An antibody Fv against a Paenibacillaceae NIPSNAP domain-containing protein

Our starting design is an antibody Fv that sits across the helices and loops of its target, a NIPSNAP domain-containing protein from Paenibacillaceae.

Target: MKGRGAMFKCFVEYRIASEHCSAYTQWMKARLVDNPHVHLYEGTEQPGLYVEVWEAATEGAAEQMKKERCDERSAWHEMTCWVPGGPSKVHAWIFRAV

Starting design: VH: QVQLQESGPGLVKPSETLSLTCTVSGGSIGSGSYSLGWIRQPPGKGLEWIGSIHSFGFTLYNPSLKSRVTISVDTSKNQFSLKMNSMTAADTAVYYCARIERTGIRIRRKIHRKIRVYWGQGTLVTVSS VL: QSALTQPPSVSGAPGQRVAISCTGSSAIASDHIERHWYQQLPRTAPKLLIYGNSKRESGVPDRFSGSQSGTSASLVITGLQPEDEADYFCQSVDVKELAKVFGTGTKVTVL

Here is the predicted structure of the unmutated complex.
Amino acid sequence: MKGRGAMFKCFVEYRIASEHCSAYTQWMKARLVDNPHVHLYEGTEQPGLYVEVWEAATEGAAEQMKKERCDERSAWHEMTCWVPGGPSKVHAWIFRAV
Amino acid sequence: QVQLQESGPGLVKPSETLSLTCTVSGGSIGSGSYSLGWIRQPPGKGLEWIGSIHSFGFTLYNPSLKSRVTISVDTSKNQFSLKMNSMTAADTAVYYCARIERTGIRIRRKIHRKIRVYWGQGTLVTVSS
Amino acid sequence: QSALTQPPSVSGAPGQRVAISCTGSSAIASDHIERHWYQQLPRTAPKLLIYGNSKRESGVPDRFSGSQSGTSASLVITGLQPEDEADYFCQSVDVKELAKVFGTGTKVTVL
Repeated sequence: MKGRGAMFKCFVEYRIASEHCSAYTQWMKARLVDNPHVHLYEGTEQPGLYVEVWEAATEGAAEQMKKERCDERSAWHEMTCWVPGGPSKVHAWIFRAV
Repeated sequence: QVQLQESGPGLVKPSETLSLTCTVSGGSIGSGSYSLGWIRQPPGKGLEWIGSIHSFGFTLYNPSLKSRVTISVDTSKNQFSLKMNSMTAADTAVYYCARIERTGIRIRRKIHRKIRVYWGQGTLVTVSS
Repeated sequence: QSALTQPPSVSGAPGQRVAISCTGSSAIASDHIERHWYQQLPRTAPKLLIYGNSKRESGVPDRFSGSQSGTSASLVITGLQPEDEADYFCQSVDVKELAKVFGTGTKVTVL
């Protein structure tokens, strides 16, 4: 199922409307303080494109992270009001280290 | 009921390393959605966050202390620890361990965040020759 | 280093209303950063009182309420009781330094 030395990551990608980036970054950075396993990146040539990288020790942990992160009933859903096109434009994938 | 208890020396000499352990009972530290932290309070003064460790082993430290602080977890003993190097008189304080639990509570069609924080009783650490 | 500023002390007679402010720079106090409040009775560990700006922890009486607007947050105690005499700390996060920050603390005295 999973390799003992293998790392799993959940990537979450979306755009934030330019007029909402200040609110979004405050909101998201406050959450990073409570979630040190989450790392945030902005596109170097695509301002407003963000990728969250969620570190997981197991595939099961990564699957649970993706489920919680993308659940429309969770507090994470709050940020979709800043995403052009709404919640359907928040994309998430799980990757295994190779 | 989750309970936390600090243990370690009450007296540390200047320049030496403080080592404190927090024992958690009534709940596991090896899983779940929570963080474990250390906070200190100099006598008669306010609270200062030292750092936290998440259940996956990821740490975050107060930038003013980061160069001197290490927080680690021993899941086999259900304990987490604070090491702070190069102690000075300014580091004399009551040291608290804490566990912060964040859960979702479903109300109607939304999950609302609920936070619960458990604190140890605190242990006074005096830095003196 | 960003600071969360609170008045050093406030006082009131039993039954009165007191309010404690908590203010800081936009890096630690804004509409998008939650503030929490802790009560510390004499010679005890702090305990969580208000979280998420305005939600009361289990067992906290209705006379405690929290609010937030912009860079300011407030804890209000109505119907002040002798057992409310304690230190009160707000807590936030600094999104520039990625750190937890406690306010300077307020001693509430019941006259």

Every structure and binding effect described here comes from computation, and none from measurement. Numbering runs sequentially along each chain. Binder residues are marked VH or VL, and all others belong to the target.

VL lies along a target helix. VL S26 and VL S30 hydrogen-bond to Q26, VL H32 rests against A23 and W27, and VL V93, VL V95 and VL L98 together cover K29, A30 and V33. Target D34 forms salt bridges with VL K100 and VH R102. In CDR-H2, VH F56 meets A61 and M65, while VH F58 lies against P36, H37 and E55. CDR-H3 reaches the stretch from R73 to E78. Each trial is compared with the parent sequence, meaning the best design so far.

Q: True or false: VH R106M with VL S30Y is predicted to make the Fv a weaker binder.

A: True, it becomes far weaker in the prediction, and the parent sequence stays. Methionine at VH 106 keeps contact with target R73 and removes a positive charge beside it, which looks harmless. Tyrosine at VL 30 leans on Q26 without serine's hydrogen bond, and the VL S26 backbone bond also goes. Poor fit around Q26 is plausible, but the changes are not separated.

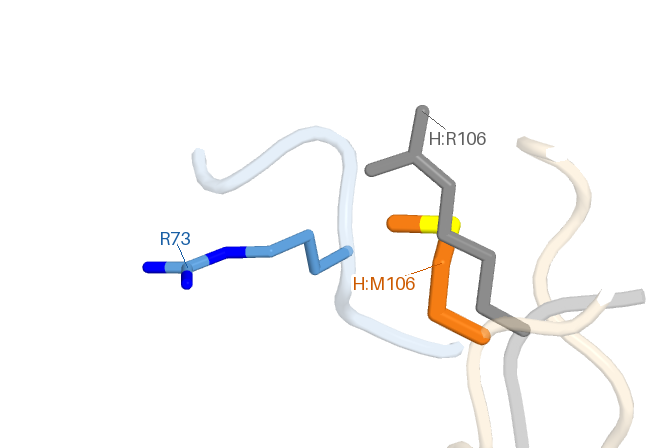
VH R106M beside target R73, with the old side chain gray, the new one orange and the target blue. Each close-up shows one of several predicted models, with close polar atoms joined by dashes; the text goes by what most predictions agree on, which may be fewer bonds.

Q: Should the variant with VH F56V and VH I111E be considered a downgrade from the parent sequence?

A: No, a predicted upgrade, and both changes are carried forward. The smaller valine at VH 56 leaves target A61 and M65 for H37. Glutamate at VH 111 gives up contact with R73 and S74, including a backbone hydrogen bond to R73, and settles against A75. An acid may suit the neighbourhood of that arginine, but no salt bridge appears, and the contacts do not readily explain the gain.

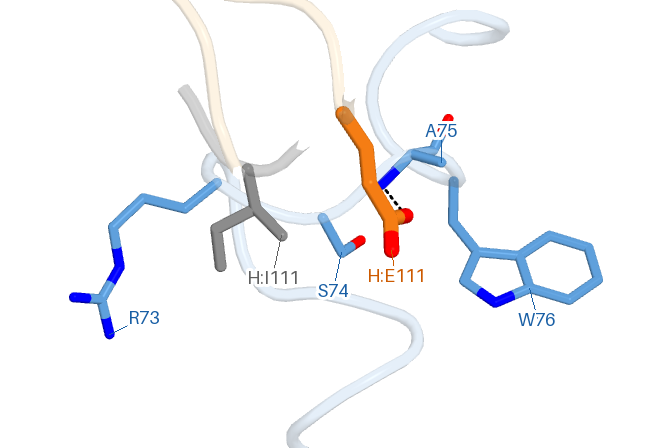
VH I111E with target R73, S74, A75 and W76.

Q: Is the variant with VH T59E and VL L98G predicted to be the better binder here?

A: No, predicted worse, so we drop it. VH 59 only grazes target P36 with either side chain. Leucine at VL 98 covers K29 and V33, whereas glycine hardly reaches V33. The lost hydrophobic cover is the likelier cause, despite a new contact between VL I33 and target A30.

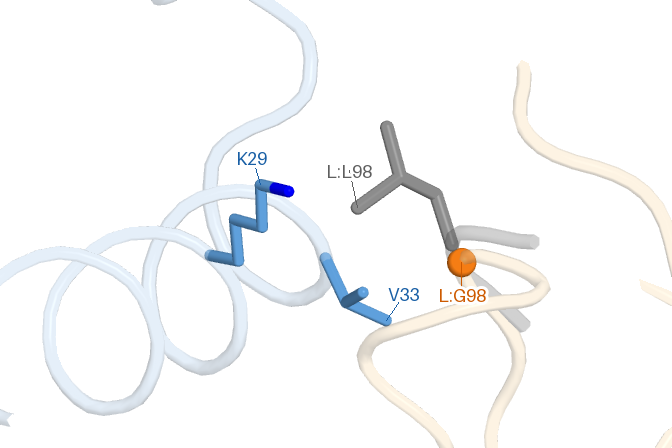
VL L98G with target K29 and V33.

Q: Would we expect the Fv to bind better or worse after VH G57D and VH R113T?

A: Neither, predicted binding is similar, and the parent sequence stands. VH 57 remains at the fringe, near target K2. Threonine at VH 113 removes a like charge near R31 and hydrogen-bonds to R31, E78 and the A75 backbone. However, the pose shifts, bringing VH R102 near R31 and taking VL H32 off W27, which may cancel the benefit.

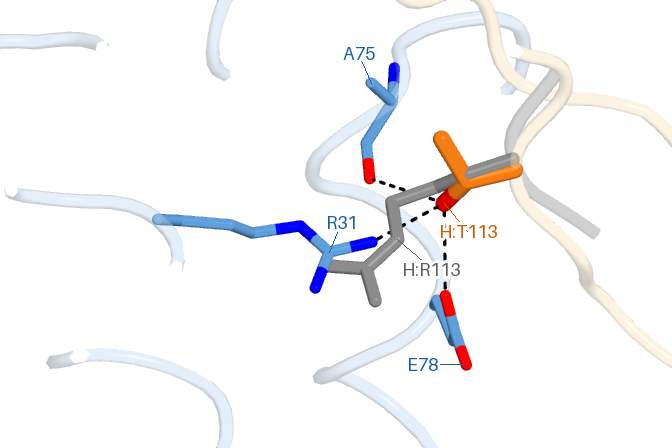
VH R113T with target R31, A75 and E78.

Q: True or false: VL L98K with VL K100R weakens predicted binding.

A: True, it is modelled as weaker, and neither change is kept. Arginine at VL 100 makes a salt bridge to target D34 but gives up lysine's contact with V33. Lysine at VL 98 leaves K29 and only brushes V33. The charge pair apparently cannot make up for uncovering this nonpolar spot.

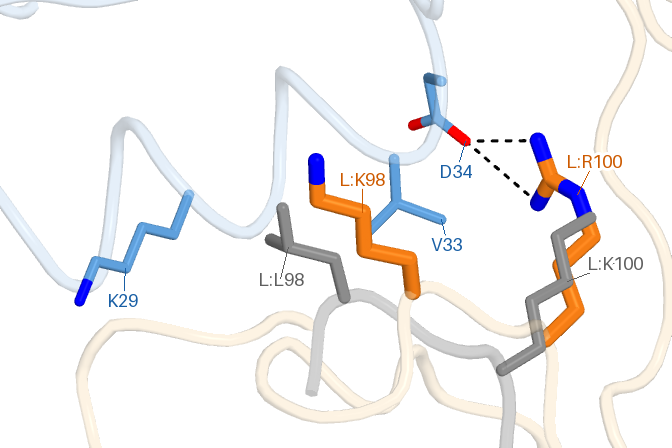
VL K100R and VL L98K with target K29, V33 and D34.

Q: We would like to know whether VH R113P with VL H32G counts as a downgrade.

A: Yes, a large predicted downgrade, and we discard it. Proline at VH 113 removes the charge near target R31 and touches S74, though it may also constrain the loop. Glycine at VL 32 has no ring to lay against A23 and W27. The hydrogen bonds to Q26 and the VL L98 contact with K29 vanish too, suggesting a wider disturbance along the helix.

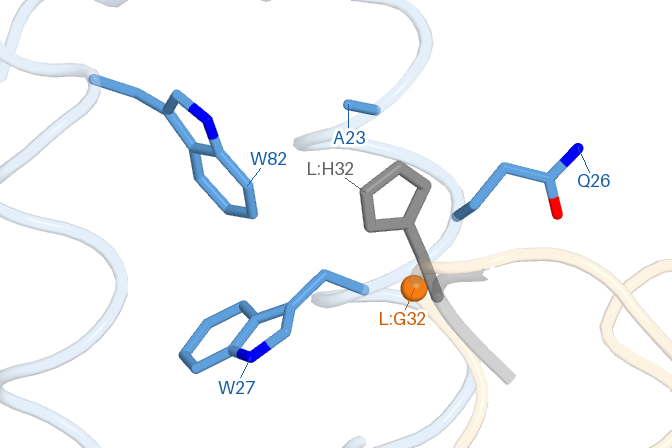
VL H32G with target A23, Q26, W27 and W82.

Q: Is the variant with VL S30Q and VL L98V predicted to be the better binder?

A: No, predicted worse, and the parent sequence remains. Glutamine at VL 30 preserves the hydrogen bond to target Q26 and adds packing there. Valine at VL 98 loses K29 and scarcely meets V33, which VL K100 also leaves. Being hydrophobic seems insufficient at VL 98; leucine's reach probably matters too.

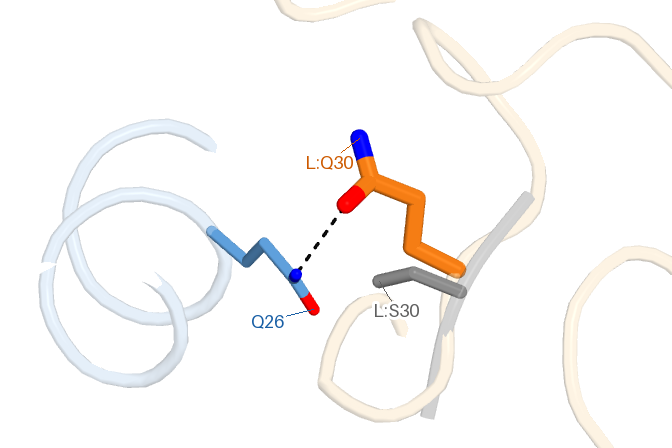
VL S30Q with target Q26.

Q: Would the Fv be expected to bind better or worse after VH G32L and VH E111L?

A: Neither, it is predicted to be similar, so the pair is not adopted. Leucine at VH 32 reaches target A61 and Q64, where glycine has no lasting contact, and neighbouring VH S33 gains a hydrogen bond to E68. Leucine at VH 111 trades A75 for R73 and removes the acid. Both changes could be neutral, or one could offset the other.

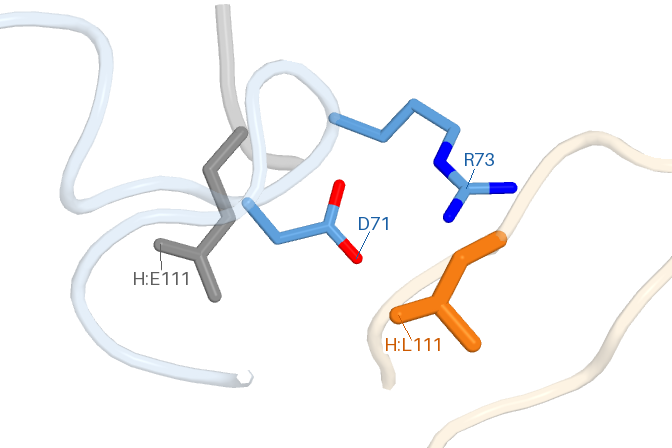
VH E111L with target D71 and R73.

Q: True or false: VH E111L with VL H32G makes for a weaker predicted binder.

A: True, far weaker by prediction, and it is set aside. Leucine at VH 111 lies against target R73 and S74, while glycine at VL 32 again gives up close contact with A23 and W27. VL H32G has now accompanied a large loss with different partners, which points to the missing histidine.

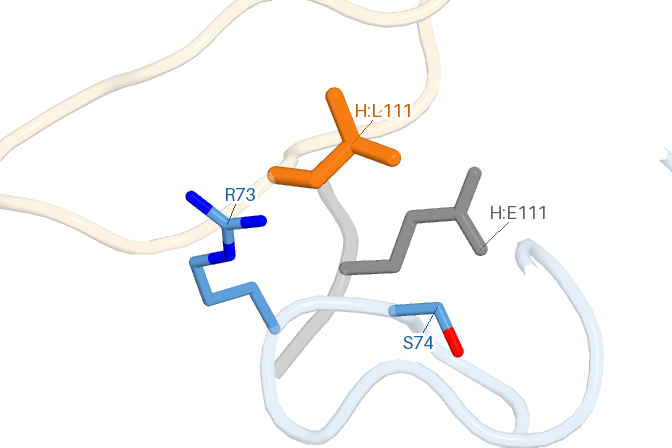
VH E111L with target R73 and S74.

Q: Should we consider VH L60Y with VL S30Y a downgrade from the parent sequence?

A: Yes, a predicted downgrade, so neither stays. Tyrosine at VH 60 hydrogen-bonds to target D34 and touches P36 but leaves V33, while VL L98 loses both K29 and V33. Tyrosine at VL 30 again lacks the hydrogen bond to Q26. Either disruption could outweigh the new bond.

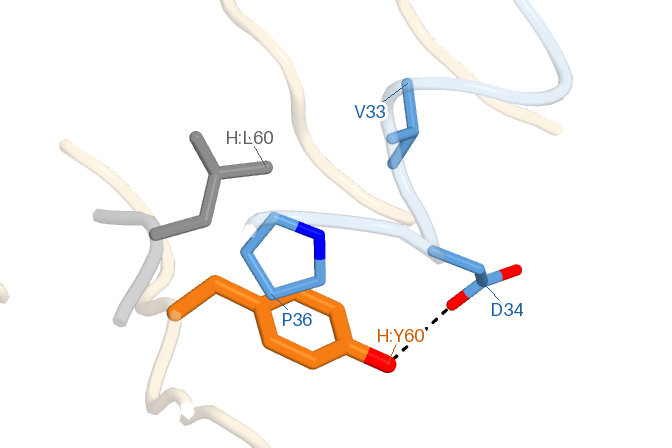
VH L60Y with target V33, D34 and P36.

Q: Is the variant with VH G32L and VH T59A predicted to be the better binder here?

A: Yes, predicted better, and both changes join the parent sequence. Leucine at VH 32 supplies what glycine cannot, a nonpolar side chain against target A61, Q64 and M65. Alanine at VH 59, like threonine, only skims P36. VH V56 also gains A56 and A57, although VL S26 loses its bond to Q26 and VL H32 leaves W27. The leucine packing is an attractive explanation, but it brings no net gain alongside VH E111L, so the accompanying residues seem to matter.

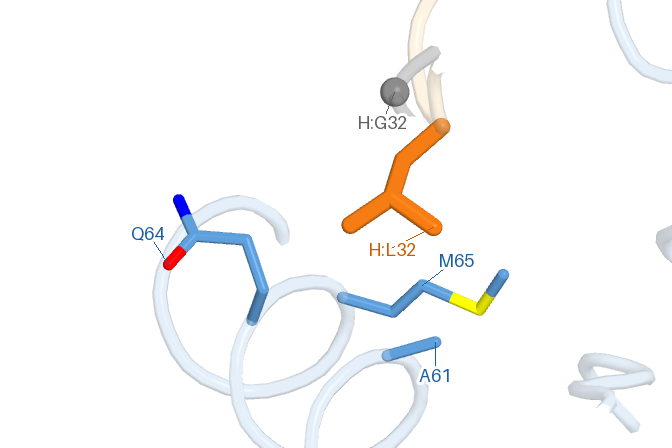
VH G32L with target A61, Q64 and M65.

Q: Would modelled binding be better or worse after VH H54T and VL V93I?

A: Worse, according to the prediction, and we keep neither. Threonine at VH 54 retains target P36 and H37 and adds a hydrogen bond to H37. Isoleucine at VL 93 covers A30 and V33 as valine does. The cost may lie nearby, where VH L32 loses Q64 and VH V56 loses A56 and A57.

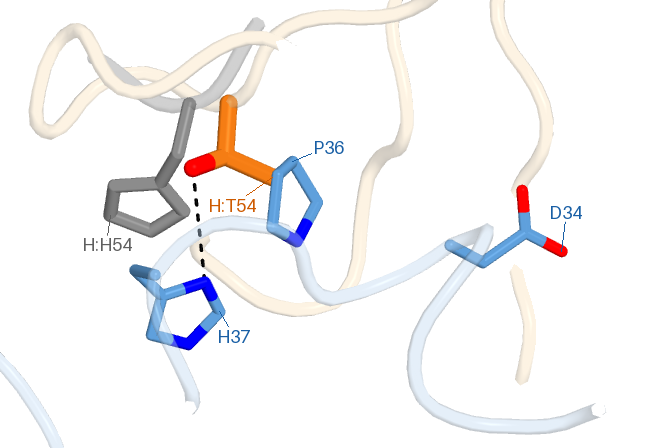
VH H54T with target D34, P36 and H37.

Q: True or false: VH V56I with VH I105D is expected to weaken binding.

A: False; predicted binding barely shifts, and the parent sequence stands. Isoleucine at VH 56 keeps target E55 and exchanges A56 and A57 for H37. Aspartate at VH 105 might be expected to pair with R73, which the isoleucine there only grazes, but it finds no stable partner.

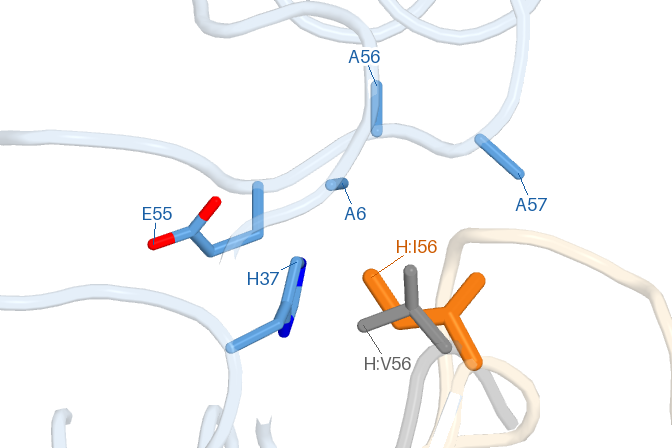
VH V56I with target H37, E55, A56 and A57.

Q: We would like to know whether the variant with VH L60I and VH I105R is a downgrade.

A: No, essentially a lateral move in the prediction, and it is not adopted. Isoleucine at VH 60 covers target V33 and P36 just as leucine does. Arginine at VH 105 stays at the edge of R73. That position seems too peripheral for either charge to matter much.

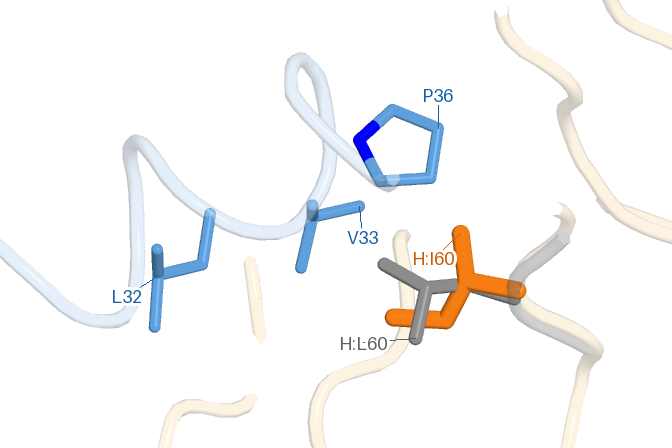
VH L60I with target L32, V33 and P36.

Q: Is the variant with VH F58L and VH Y61V predicted to be the better binder?

A: No, predicted comparable, so the parent sequence stays. Leucine at VH 58 holds target H37 and E55 but loses R4 and H39. Valine at VH 61 loses tyrosine's contact with K2. These contacts with the target's N-terminal loop appear to contribute little.

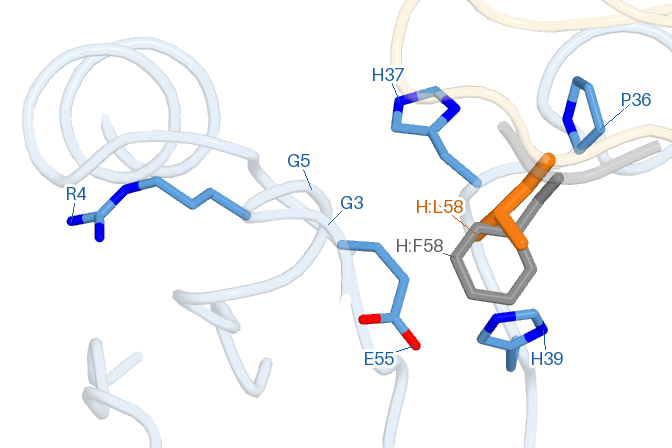
VH F58L with target R4, H37, H39 and E55.

Q: Would we expect better or worse binding after VH V56W and VH F58H?

A: Far worse, the prediction says, and both are dropped. Tryptophan at VH 56 touches target A57 and A61 but leaves E55 and A56. Histidine at VH 58 hydrogen-bonds to E55 yet loses phenylalanine's packing against R4, H37, H39 and E55. VL H32 also slips off Q26. Too much bulk at VH 56, polarity at VH 58, or both may be responsible.

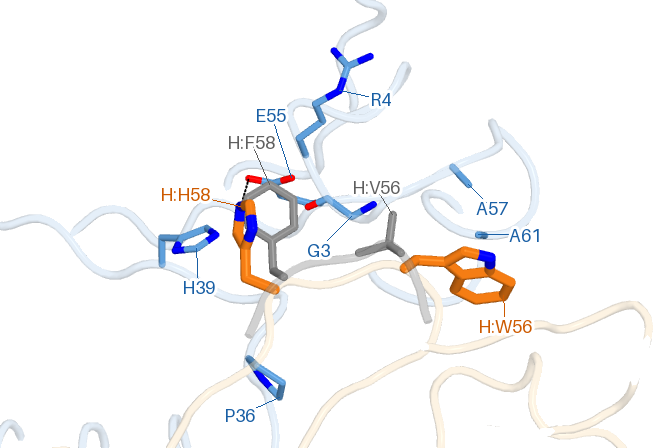
VH F58H and VH V56W with target R4, H39, E55, A57 and A61.

Q: True or false: VH L60V with VH Y61R is predicted to make the Fv a weaker binder.

A: False; its computed binding hardly moves, and the parent sequence is retained. Valine at VH 60 still reaches target V33 and P36, so a shorter aliphatic side chain seems sufficient. Arginine at VH 61 loses K2, again without evident cost.

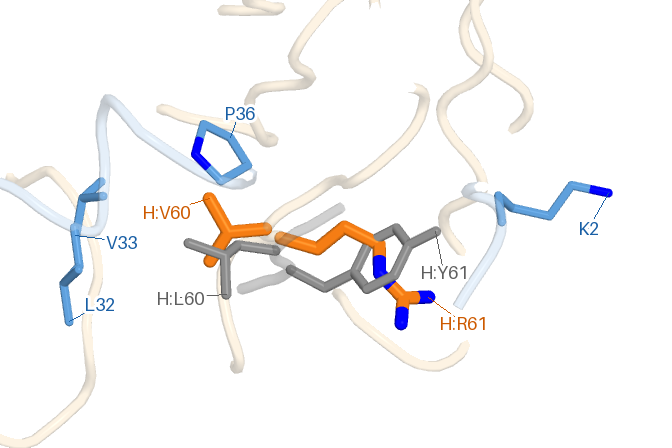
VH L60V and VH Y61R with target K2, L32, V33 and P36.

The best design overall carries VH G32L, VH F56V, VH T59A and VH I111E, with VL unchanged. It is predicted to bind far better than the start, and its interface is modelled with confidence.

Final design: VH: QVQLQESGPGLVKPSETLSLTCTVSGGSIGSLSYSLGWIRQPPGKGLEWIGSIHSVGFALYNPSLKSRVTISVDTSKNQFSLKMNSMTAADTAVYYCARIERTGIRIRRKEHRKIRVYWGQGTLVTVSS VL: QSALTQPPSVSGAPGQRVAISCTGSSAIASDHIERHWYQQLPRTAPKLLIYGNSKRESGVPDRFSGSQSGTSASLVITGLQPEDEADYFCQSVDVKELAKVFGTGTKVTVL

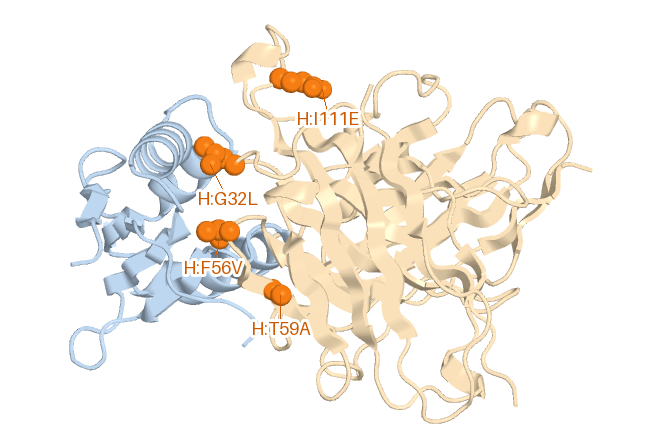
The whole final complex, with the target pale blue, the binder pale orange and side chains that differ from the start as orange spheres.

What does this target want from a binder? Because the changes come in pairs, preferences at single positions are inferences. Along the helix from A23 to D34, the predictions favor histidine at VL 32, a hydrogen-bonding serine at VL 30 facing Q26, and leucine at VL 98 spanning K29 and V33. VL V93 and VL K100 complete the cover on V33, and the lysine also pairs with D34.

On VH, they favor leucine at VH 32 against A61, Q64 and M65, together with alanine at VH 59, and valine or isoleucine at VH 56, together with glutamate at VH 111. Phenylalanine or leucine suits VH 58 against H37 and E55, and leucine, isoleucine or valine suits VH 60 over V33 and P36. VH 61 and VH 105 appear tolerant.

The predictions disfavor glycine at VL 32, tyrosine at VL 30, a shorter or charged residue at VL 98, and tryptophan at VH 56 combined with histidine at VH 58. Above all, they favor keeping well-fitted nonpolar packing over trading it for an extra hydrogen bond or salt bridge.